Scientist: The target is a DUF2489 domain-containing protein from Xanthomonadaceae, possibly a single domain of it: MTQHMSHEEYIQSVRTRVVEICSGILDGTFPVLEGCRLLSSLRWEAQVDQSDTDFDTFTAIDSETDALPIGEVRRNWDPEALQALEPEIRSATEWASSLALPACKAVVQRFGA

The starting binder is this nanobody: QVQLQESGGGLVQAGGSLRLSCAASRSLGDGYTMNWYRQPPGMQRELVATIFKADIAIYADSVKGRFTISRDRARNTVYLQMNSLKPEDTGVYYCNAQRPYSLPSDGNNYWGQGTQVTVSS

Folding the sequences together gives this model.
């Protein structure tokens, strides 16, 4: 290990963030749609295999819901339009949870041990 | 109304391969996720593979690296290539077209009648 911050130390910091997001999804404190979007964006920095099905799940959820206003972009939307979309966002959240919860559990076990 | 028709099932020796097909009676467009499920003898139906509208695929752990789901949009057909088959893969395989953001238990999905796959030791 070098005397500076190593490549491995950086990867571990990304994986710690991944575990935090996954744990928040699992315990209901982090929105599943926003969490999957973040997890998908962190995939390469966390050095996840190209064949990783758990991160493929997060990427699929992100892709399937990319038209929905999730997270901070909601501030740019007409409030009446957001209200009209809430039933669809709720359905997408329930659907996404059915896929993401098992994937998050697996990731926490692999990264957080 | 859409009808799904599975084909390609049969009897095969362990280590062998089969390719299942699921033909839709008309185009489902970009709005449906396509799934393969299987029901092993005496067990509940379980998800095997999913292909999303962006062609991202996910797999059950038990079939990773052995099975590949794919889609031919021009023929309205979804395939499941099954390699290195094991006796544990025996069951009835069902094709399913799932509406956006629906759960498998929802009544708005289309199901095929199933095709039997039997893997002998």
């Amino acid at each position: 290990m070098t005397q500076h911050m190593s490549h491995e130390e950086y990867i571990q910091s990304v994986r710690t963030r991944v575990v935090e997001i996954c744990s928040g999804i699992l315990d209901g404190t982090f929105p599943v749609l926003e969490g999957c979007r973040l997890l998908s964006s962190l995939r390469w920095e966390a050095q996840v295999d190209q064949s990783d099905t758990d991160f493929d799940t997060f990427t699929a959820i992100d892709s399937e819901t990319d038209a929905l206003p999730i997270g901070e972009v909601r501030r740019n939307w007409d409030p009446e339009a957001l209200q009209a979309l809430e039933p669809e966002i709720r359905s997408a959240t329930e659907w996404a949870s059915s896929l993401a919860l098992p994937a998050c559990k697996a990731v926490v076990q692999r990264f957080g041990a | 109304q859409v009808q799904l028709q599975e084909s390609g099932g049969g009897l095969v020796q362990a280590g062998g391969s089969l390719r299942l097909s699921c033909a839709a009676s008309r185009s489902l467009g970009d709005g449906y996720t396509m799934n393969w499920y299987r029901q092993p003898p005496g067990m509940q139906r379980e998800l095997v593979a999913t292909i999303f509208k962006a062609d991202i695929a996910i797999y059950a752990d038990s079939v990773k690296g052995r099975f590949t789901i794919s889609r031919d949009r021009a023929r309205n057909t979804v395939y499941l290539q099954m390699n290195s088959l094991k006796p544990e893969d025996t069951g009835v395989y069902y094709c399913n077209a799932q509406r956006p953001y629906s759960l498998p238990s929802d009544g708005n999905n289309y199901w095929g009648q199933g095709t039997q796959v039997t893997v002998s030791s």

Where do they meet?

Colleague: Every structure and every verdict on binding here comes from prediction, not measurement. Numbering runs sequentially along each chain, without an antibody scheme.

The site is mostly helical. In the binder's CDR2, F52 rests against target A60, E64, W95 and L99, and K53 touches target E64 and hydrogen-bonds to it through its own backbone. Binder I56 covers target T59 and A60, while I58 meets target T53, D56 and T57. Framework K64 also reaches target T53. From CDR3, Y101 hydrogen-bonds to the backbone of target E64 and lies among T65, L68, E88, S91, A92 and W95.

Scientist: What does A to S at position 54, in CDR2, do?

Colleague: It is predicted to be harmless, with no real gain. Either side chain only grazes target S63 and E64. Binder K64 picks up a hydrogen bond to target T53, but the starting design remains the parent sequence, the best so far and the basis for new mutants.

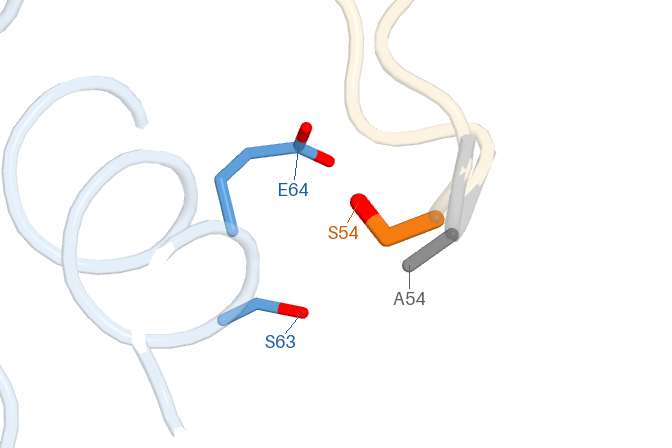
A to S at position 54, with the old side chain gray, the new one orange, and target S63 and E64 blue. Each close-up shows one of several predicted models, with close polar atoms joined by dashes; the description keeps to bonds found in a majority of the models.

Scientist: And N to G at position 109, in CDR3?

Colleague: The modelled interface holds level, so the parent sequence stays. Neither residue keeps a contact with the target, which may explain why the side chain is dispensable. Binder L103 comes against target W95 without clear benefit.

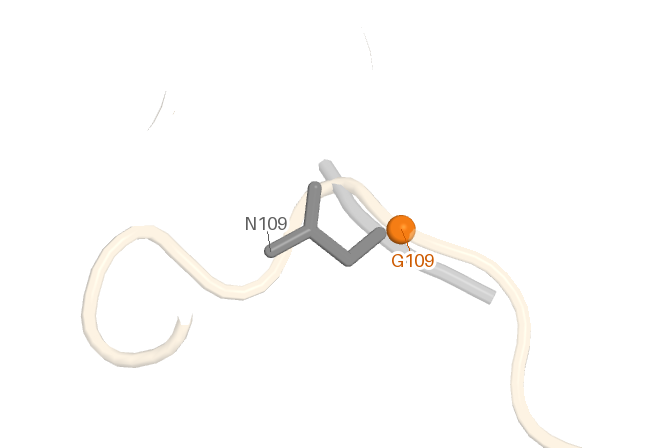
N to G at position 109, with no target residue near enough to draw.

Scientist: How about F to L at position 52, in CDR2?

Colleague: The calculation strongly disfavors it. Phenylalanine spans target A60, E64, W95 and L99, whereas the mutant cannot be placed reliably. Leucine is hydrophobic too, so I infer that the broad, flat ring matters.

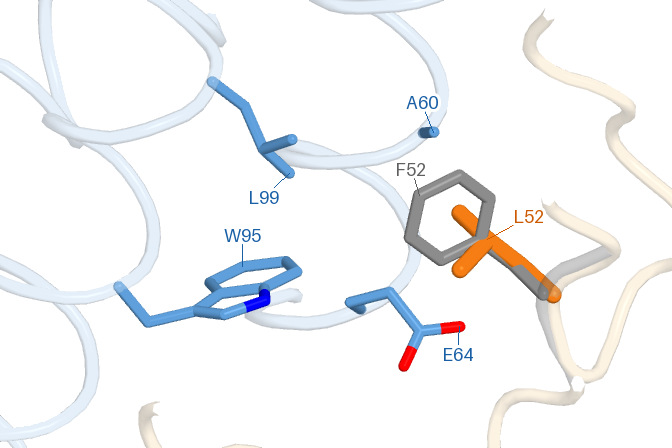
F to L at position 52, overlaid on the earlier pose with target A60, E64, W95 and L99.

Scientist: What happens with I to T at position 56, in the same loop?

Colleague: The modelled interface deteriorates, and isoleucine stays. It lies against target T59 and A60, while threonine only brushes A60. The smaller, more polar side chain probably covers their methyl groups less well.

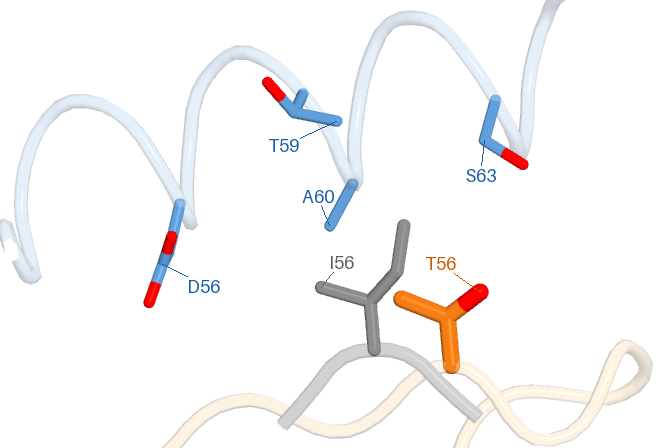
I to T at position 56, beside target D56, T59, A60 and S63.

Scientist: What about P to R at position 100, in CDR3?

Colleague: The modelled interface improves, and this mutant becomes the parent sequence. Proline has no lasting target contact, but the long, positive arginine forms a salt bridge with target E88. Binder K53 gains a salt bridge to target D66 and a hydrogen bond to the S63 backbone. Binder K64 hydrogen-bonds to target T53, while F52 loses target L99. Positive charge plausibly suits this acidic surface, though removing proline's backbone constraint could contribute too.

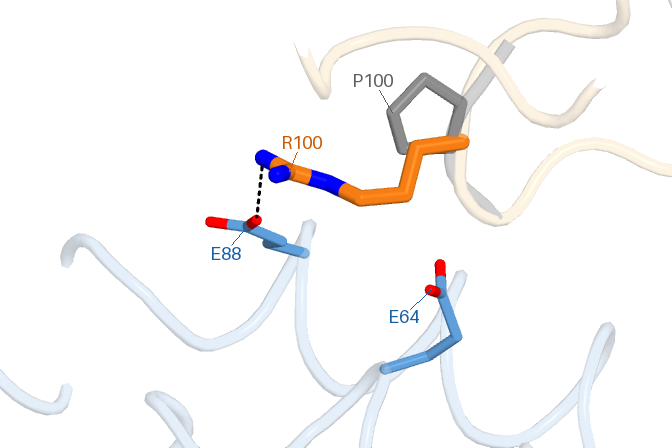
P to R at position 100, with target E64 and E88.

Scientist: With R100 in place, how does S to W at position 102 fare?

Colleague: It is predicted to be very harmful and is dropped. This CDR3 serine only skims target W95, yet tryptophan leaves the binder without a dependable pose. The bulky ring system may not fit beside the target helix.

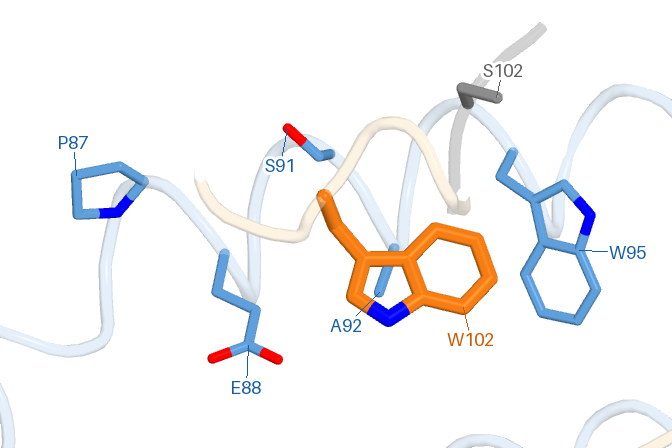
S to W at position 102, overlaid on the earlier pose with target P87, E88, S91, A92 and W95.

Scientist: And its neighbour, Y to V at position 101?

Colleague: The modelled interface deteriorates sharply. Tyrosine hydrogen-bonds to the target's E64 backbone and fills the space between E64, T65 and L68 and the helix bearing E88, S91, A92 and W95. No convincing placement emerges with valine, which presumably lacks the reach and has no hydroxyl.

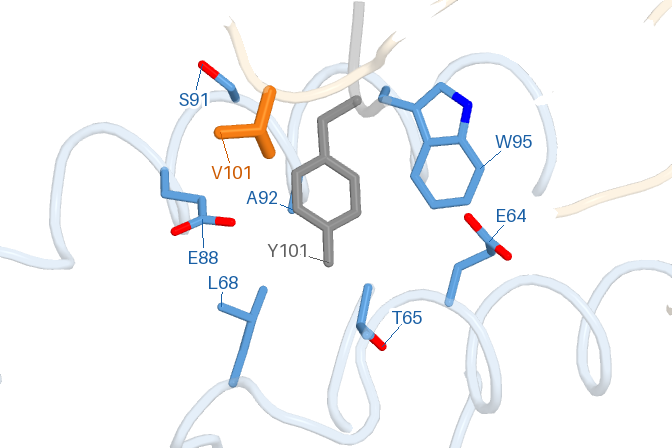
Y to V at position 101, overlaid on the earlier pose with target residues including E64, L68 and W95.

Scientist: Back in CDR2, what comes of F to Y at position 52?

Colleague: That substitution is predicted to be helpful, and Y52 joins R100 in the parent sequence. Both rings touch target A60, E64 and W95, so these contacts don't explain the gain. The added hydroxyl might suit the partly polar surroundings, but no new hydrogen bond from it appears.

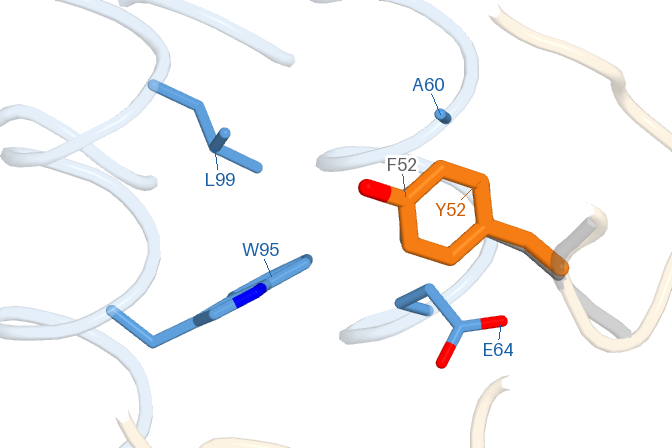
F to Y at position 52, among target A60, E64, W95 and L99.

Scientist: What does T to I at position 33, in CDR1, give?

Colleague: The calculation is indifferent, so T33 stays. Threonine grazes target E64, whereas isoleucine leans on W95. Binder I58 gains contact with target T53, but binder K64 loses its contact with target S51 and a salt bridge to D56, both present in the current parent sequence. Gains and losses may cancel.

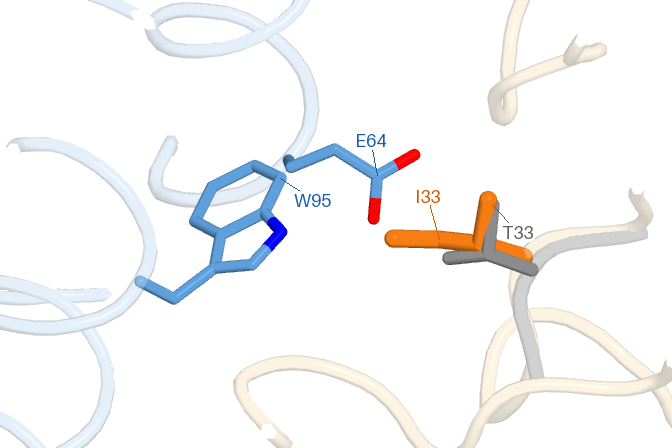
T to I at position 33, near target E64 and W95.

Scientist: And S to E at position 102?

Colleague: It is predicted to be harmless, though it isn't carried forward. Glutamate, like serine, makes only glancing contact with target W95. Since a flexible, charged side chain is tolerated, tryptophan's problem is more likely its rigid bulk than the loss of serine.

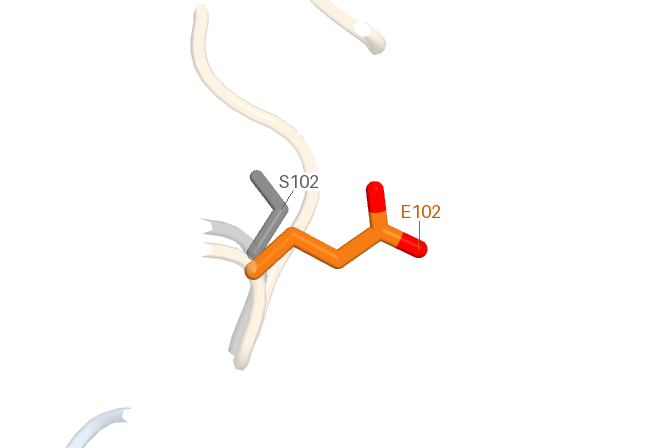
S to E at position 102, with no target residue close enough to show.

Scientist: How does I to Y at position 58, in CDR2, turn out?

Colleague: It is heavily disfavored by the calculation. Isoleucine sits against target D56, and with tyrosine the binder's placement becomes uncertain. A long aromatic side chain may crowd this stretch of helix.

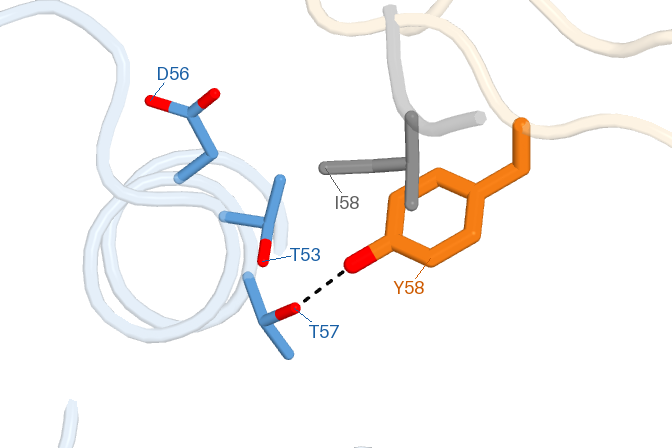
I to Y at position 58, beside target T53, D56 and T57.

Scientist: What about Y to K at position 101?

Colleague: The modelled interface deteriorates greatly, and the binder shifts. Of tyrosine's target partners, lysine keeps only W95. Binder T33 now hydrogen-bonds to target E64 and R100 to the target's S63 backbone, while binder I56 meets target D56. Meanwhile, binder K53 and I58 stop packing against target E64 and D56 respectively, and binder K64 loses its hydrogen bond to the target's S51 backbone. Length and positive charge apparently cannot replace the ring.

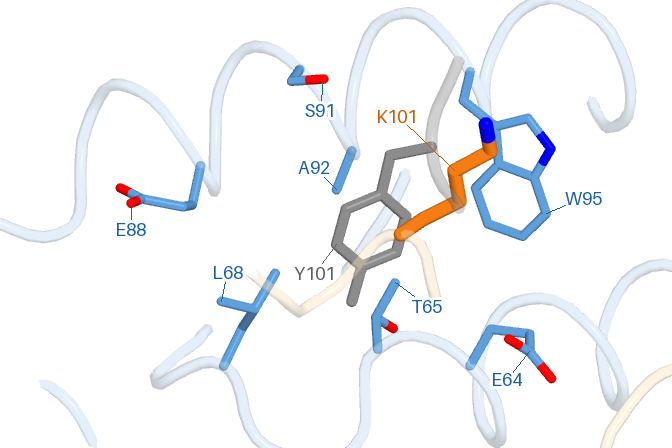
Y to K at position 101, with target residues including E64, L68, E88 and W95.

Scientist: And Y to T at position 101?

Colleague: This is predicted to be severely harmful. In place of tyrosine's hydrogen bond and broad packing, there is no trustworthy pose. Threonine has a hydroxyl, but probably holds it too near the backbone to do the same job.

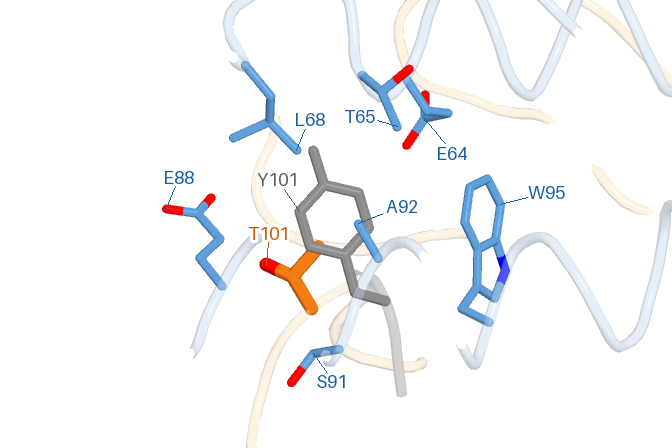
Y to T at position 101, overlaid on the earlier pose with target residues including E64, T65 and W95.

Scientist: What is the result of I to A at position 56?

Colleague: The calculation disfavors it by a wide margin. Alanine loses isoleucine's hold on target T59 and A60, and binder K53 loses its hydrogen bond to the target's S63 backbone. Together with threonine's milder setback, this suggests a need for nonpolar bulk.

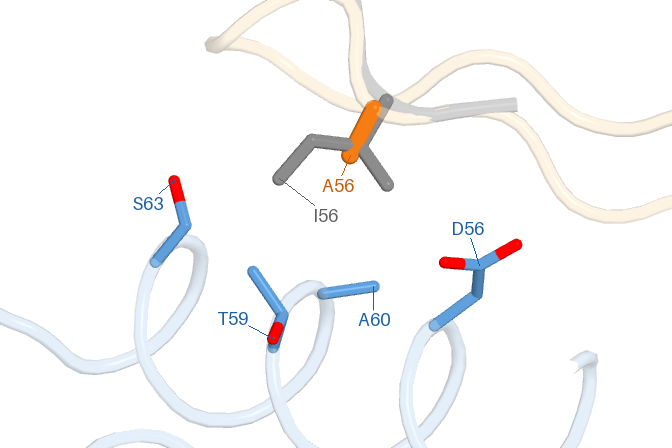
I to A at position 56, beside target D56, T59, A60 and S63.

Scientist: How about Y to R at position 52?

Colleague: The modelled interface deteriorates badly. Tyrosine lies on target A60, E64 and W95, while the arginine mutant has no well-defined placement. Although E64 offers an opposite charge, the alanine and tryptophan seem to call for a ring.

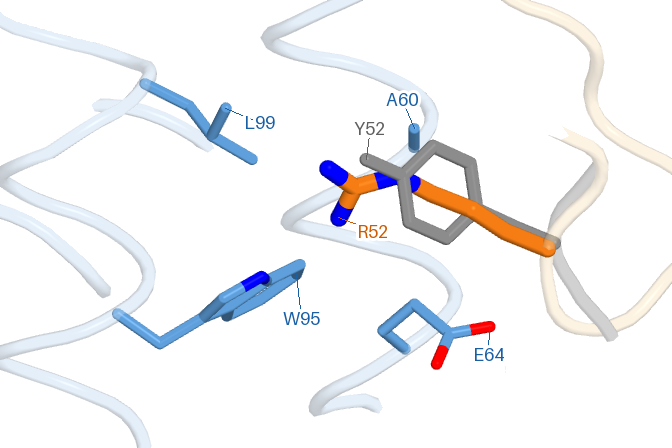
Y to R at position 52, overlaid on the earlier pose with target A60, E64, W95 and L99.

Scientist: What follows from Y to D at position 101?

Colleague: It is strongly disfavored by the calculation, and the pose moves. Aspartate touches target T65, A67 and L68 and hydrogen-bonds to the A67 backbone, but gives up E64 and the helix bearing W95. It also sits near target D66, where like charges probably repel. Binder R100 gains a salt bridge to target E64, binder I56 replaces I58 against target D56, and binder K64 lets go of target S51. The new contacts evidently don't make up for the old.

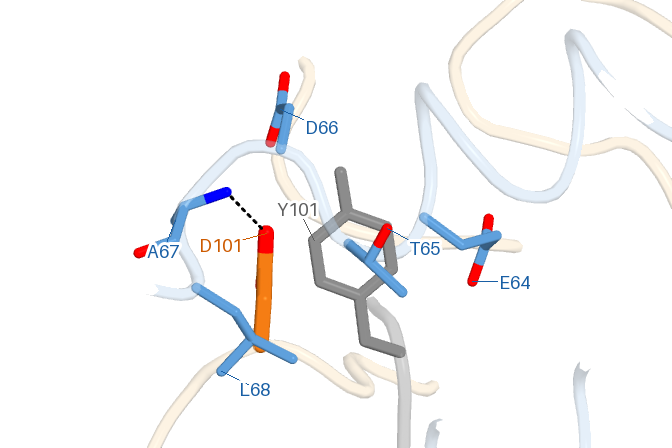
Y to D at position 101, with the old binder laid onto the new pose beside target E64, T65, D66, A67 and L68.

Scientist: And Y to E at position 52?

Colleague: The substitution is predicted to be highly harmful. The ring that covers target A60, E64 and W95 is gone, and no reliable arrangement results. Repulsion from E64 may contribute, but leucine and arginine also fare poorly, so lost aromatic packing is the likelier shared cause.

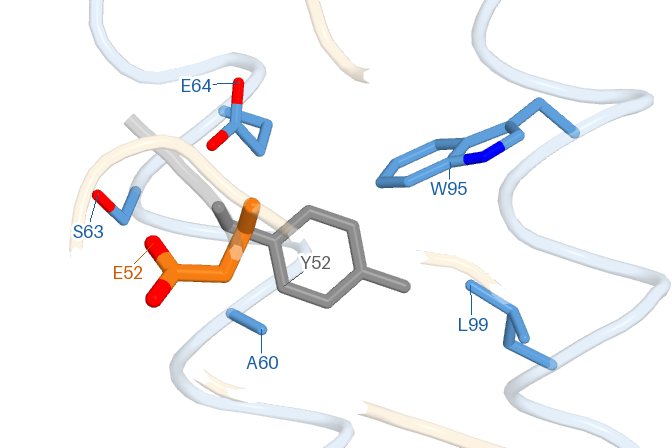
Y to E at position 52, with target A60, S63, E64, W95 and L99.

Scientist: What does K to L at position 53, in CDR2, do?

Colleague: The modelled interface deteriorates, so lysine stays. Leucine still touches target E64 and hydrogen-bonds to it through its own backbone. It loses lysine's salt bridge to target D66 and hydrogen bond to the S63 backbone, and a nonpolar side chain may be a poor match for this polar patch.

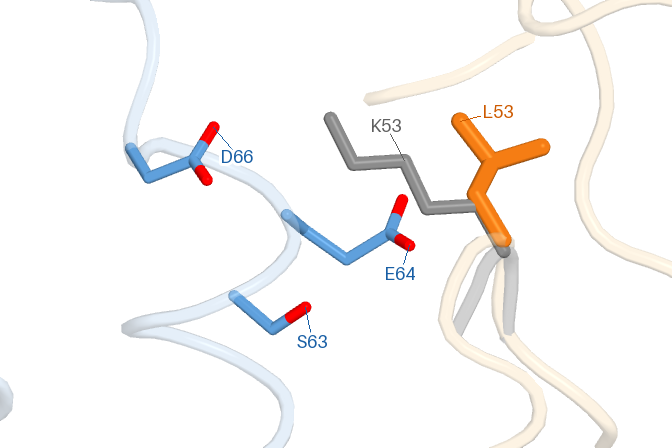
K to L at position 53, near target S63, E64 and D66.

Scientist: And K to S at position 53?

Colleague: That is predicted to be harmless, and the parent sequence is unchanged. Serine also loses the links to target S63 and D66, but keeps the backbone hydrogen bond to E64 and adds one from its side chain. Binder R100 gains a salt bridge to target E64 too. These may compensate, so the D66 bridge appears replaceable.

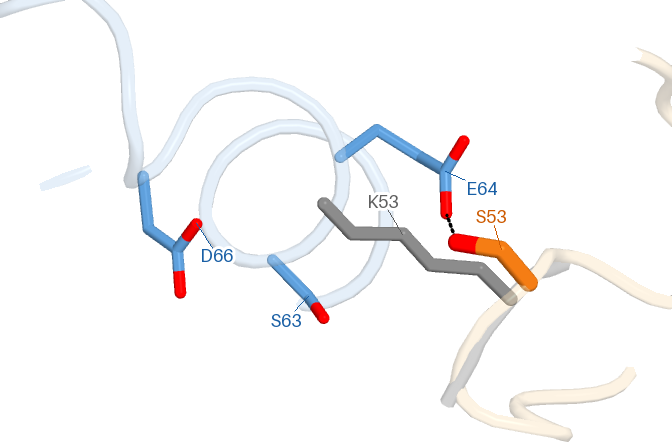
K to S at position 53, near target S63, E64 and D66.

Scientist: Which design comes out best overall?

Colleague: The one carrying P to R at position 100 and F to Y at position 52: QVQLQESGGGLVQAGGSLRLSCAASRSLGDGYTMNWYRQPPGMQRELVATIYKADIAIYADSVKGRFTISRDRARNTVYLQMNSLKPEDTGVYYCNAQRRYSLPSDGNNYWGQGTQVTVSS

The calculation favors it greatly over the start, although confidence in its predicted interface is only moderate.

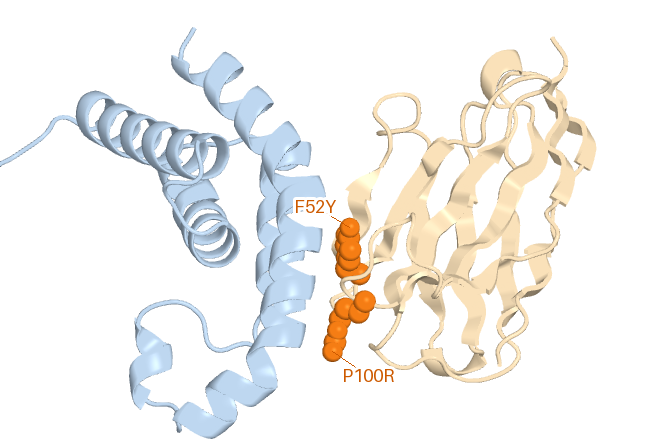
The final complex, with the target pale blue, the binder pale orange, and the substituted Y52 and R100 side chains as orange spheres.

Scientist: So what does this target want from a binder?

Colleague: The predictions favor aromatic rings at binder positions 52 and 101, both against target E64 and W95, with tyrosine the best residue tried at each. They favor isoleucine's nonpolar bulk at 56, over target T59 and A60, and isoleucine rather than tyrosine at 58.

Around that core, they favor partners for the target's acids: arginine at 100 for E88, and a polar residue such as lysine or serine at 53, near E64. Binder K64 also engages target S51, T53 and D56, and L103 lies on target E94 and W95, though neither position is tested by substitution.

Binder positions 33, 54 and 109 tolerate the substitutions tried, and 102 accepts glutamate. The predictions argue against replacing either ring with a nonaromatic side chain, shrinking 56, putting leucine at 53, or adding a bulky aromatic at 58 or 102.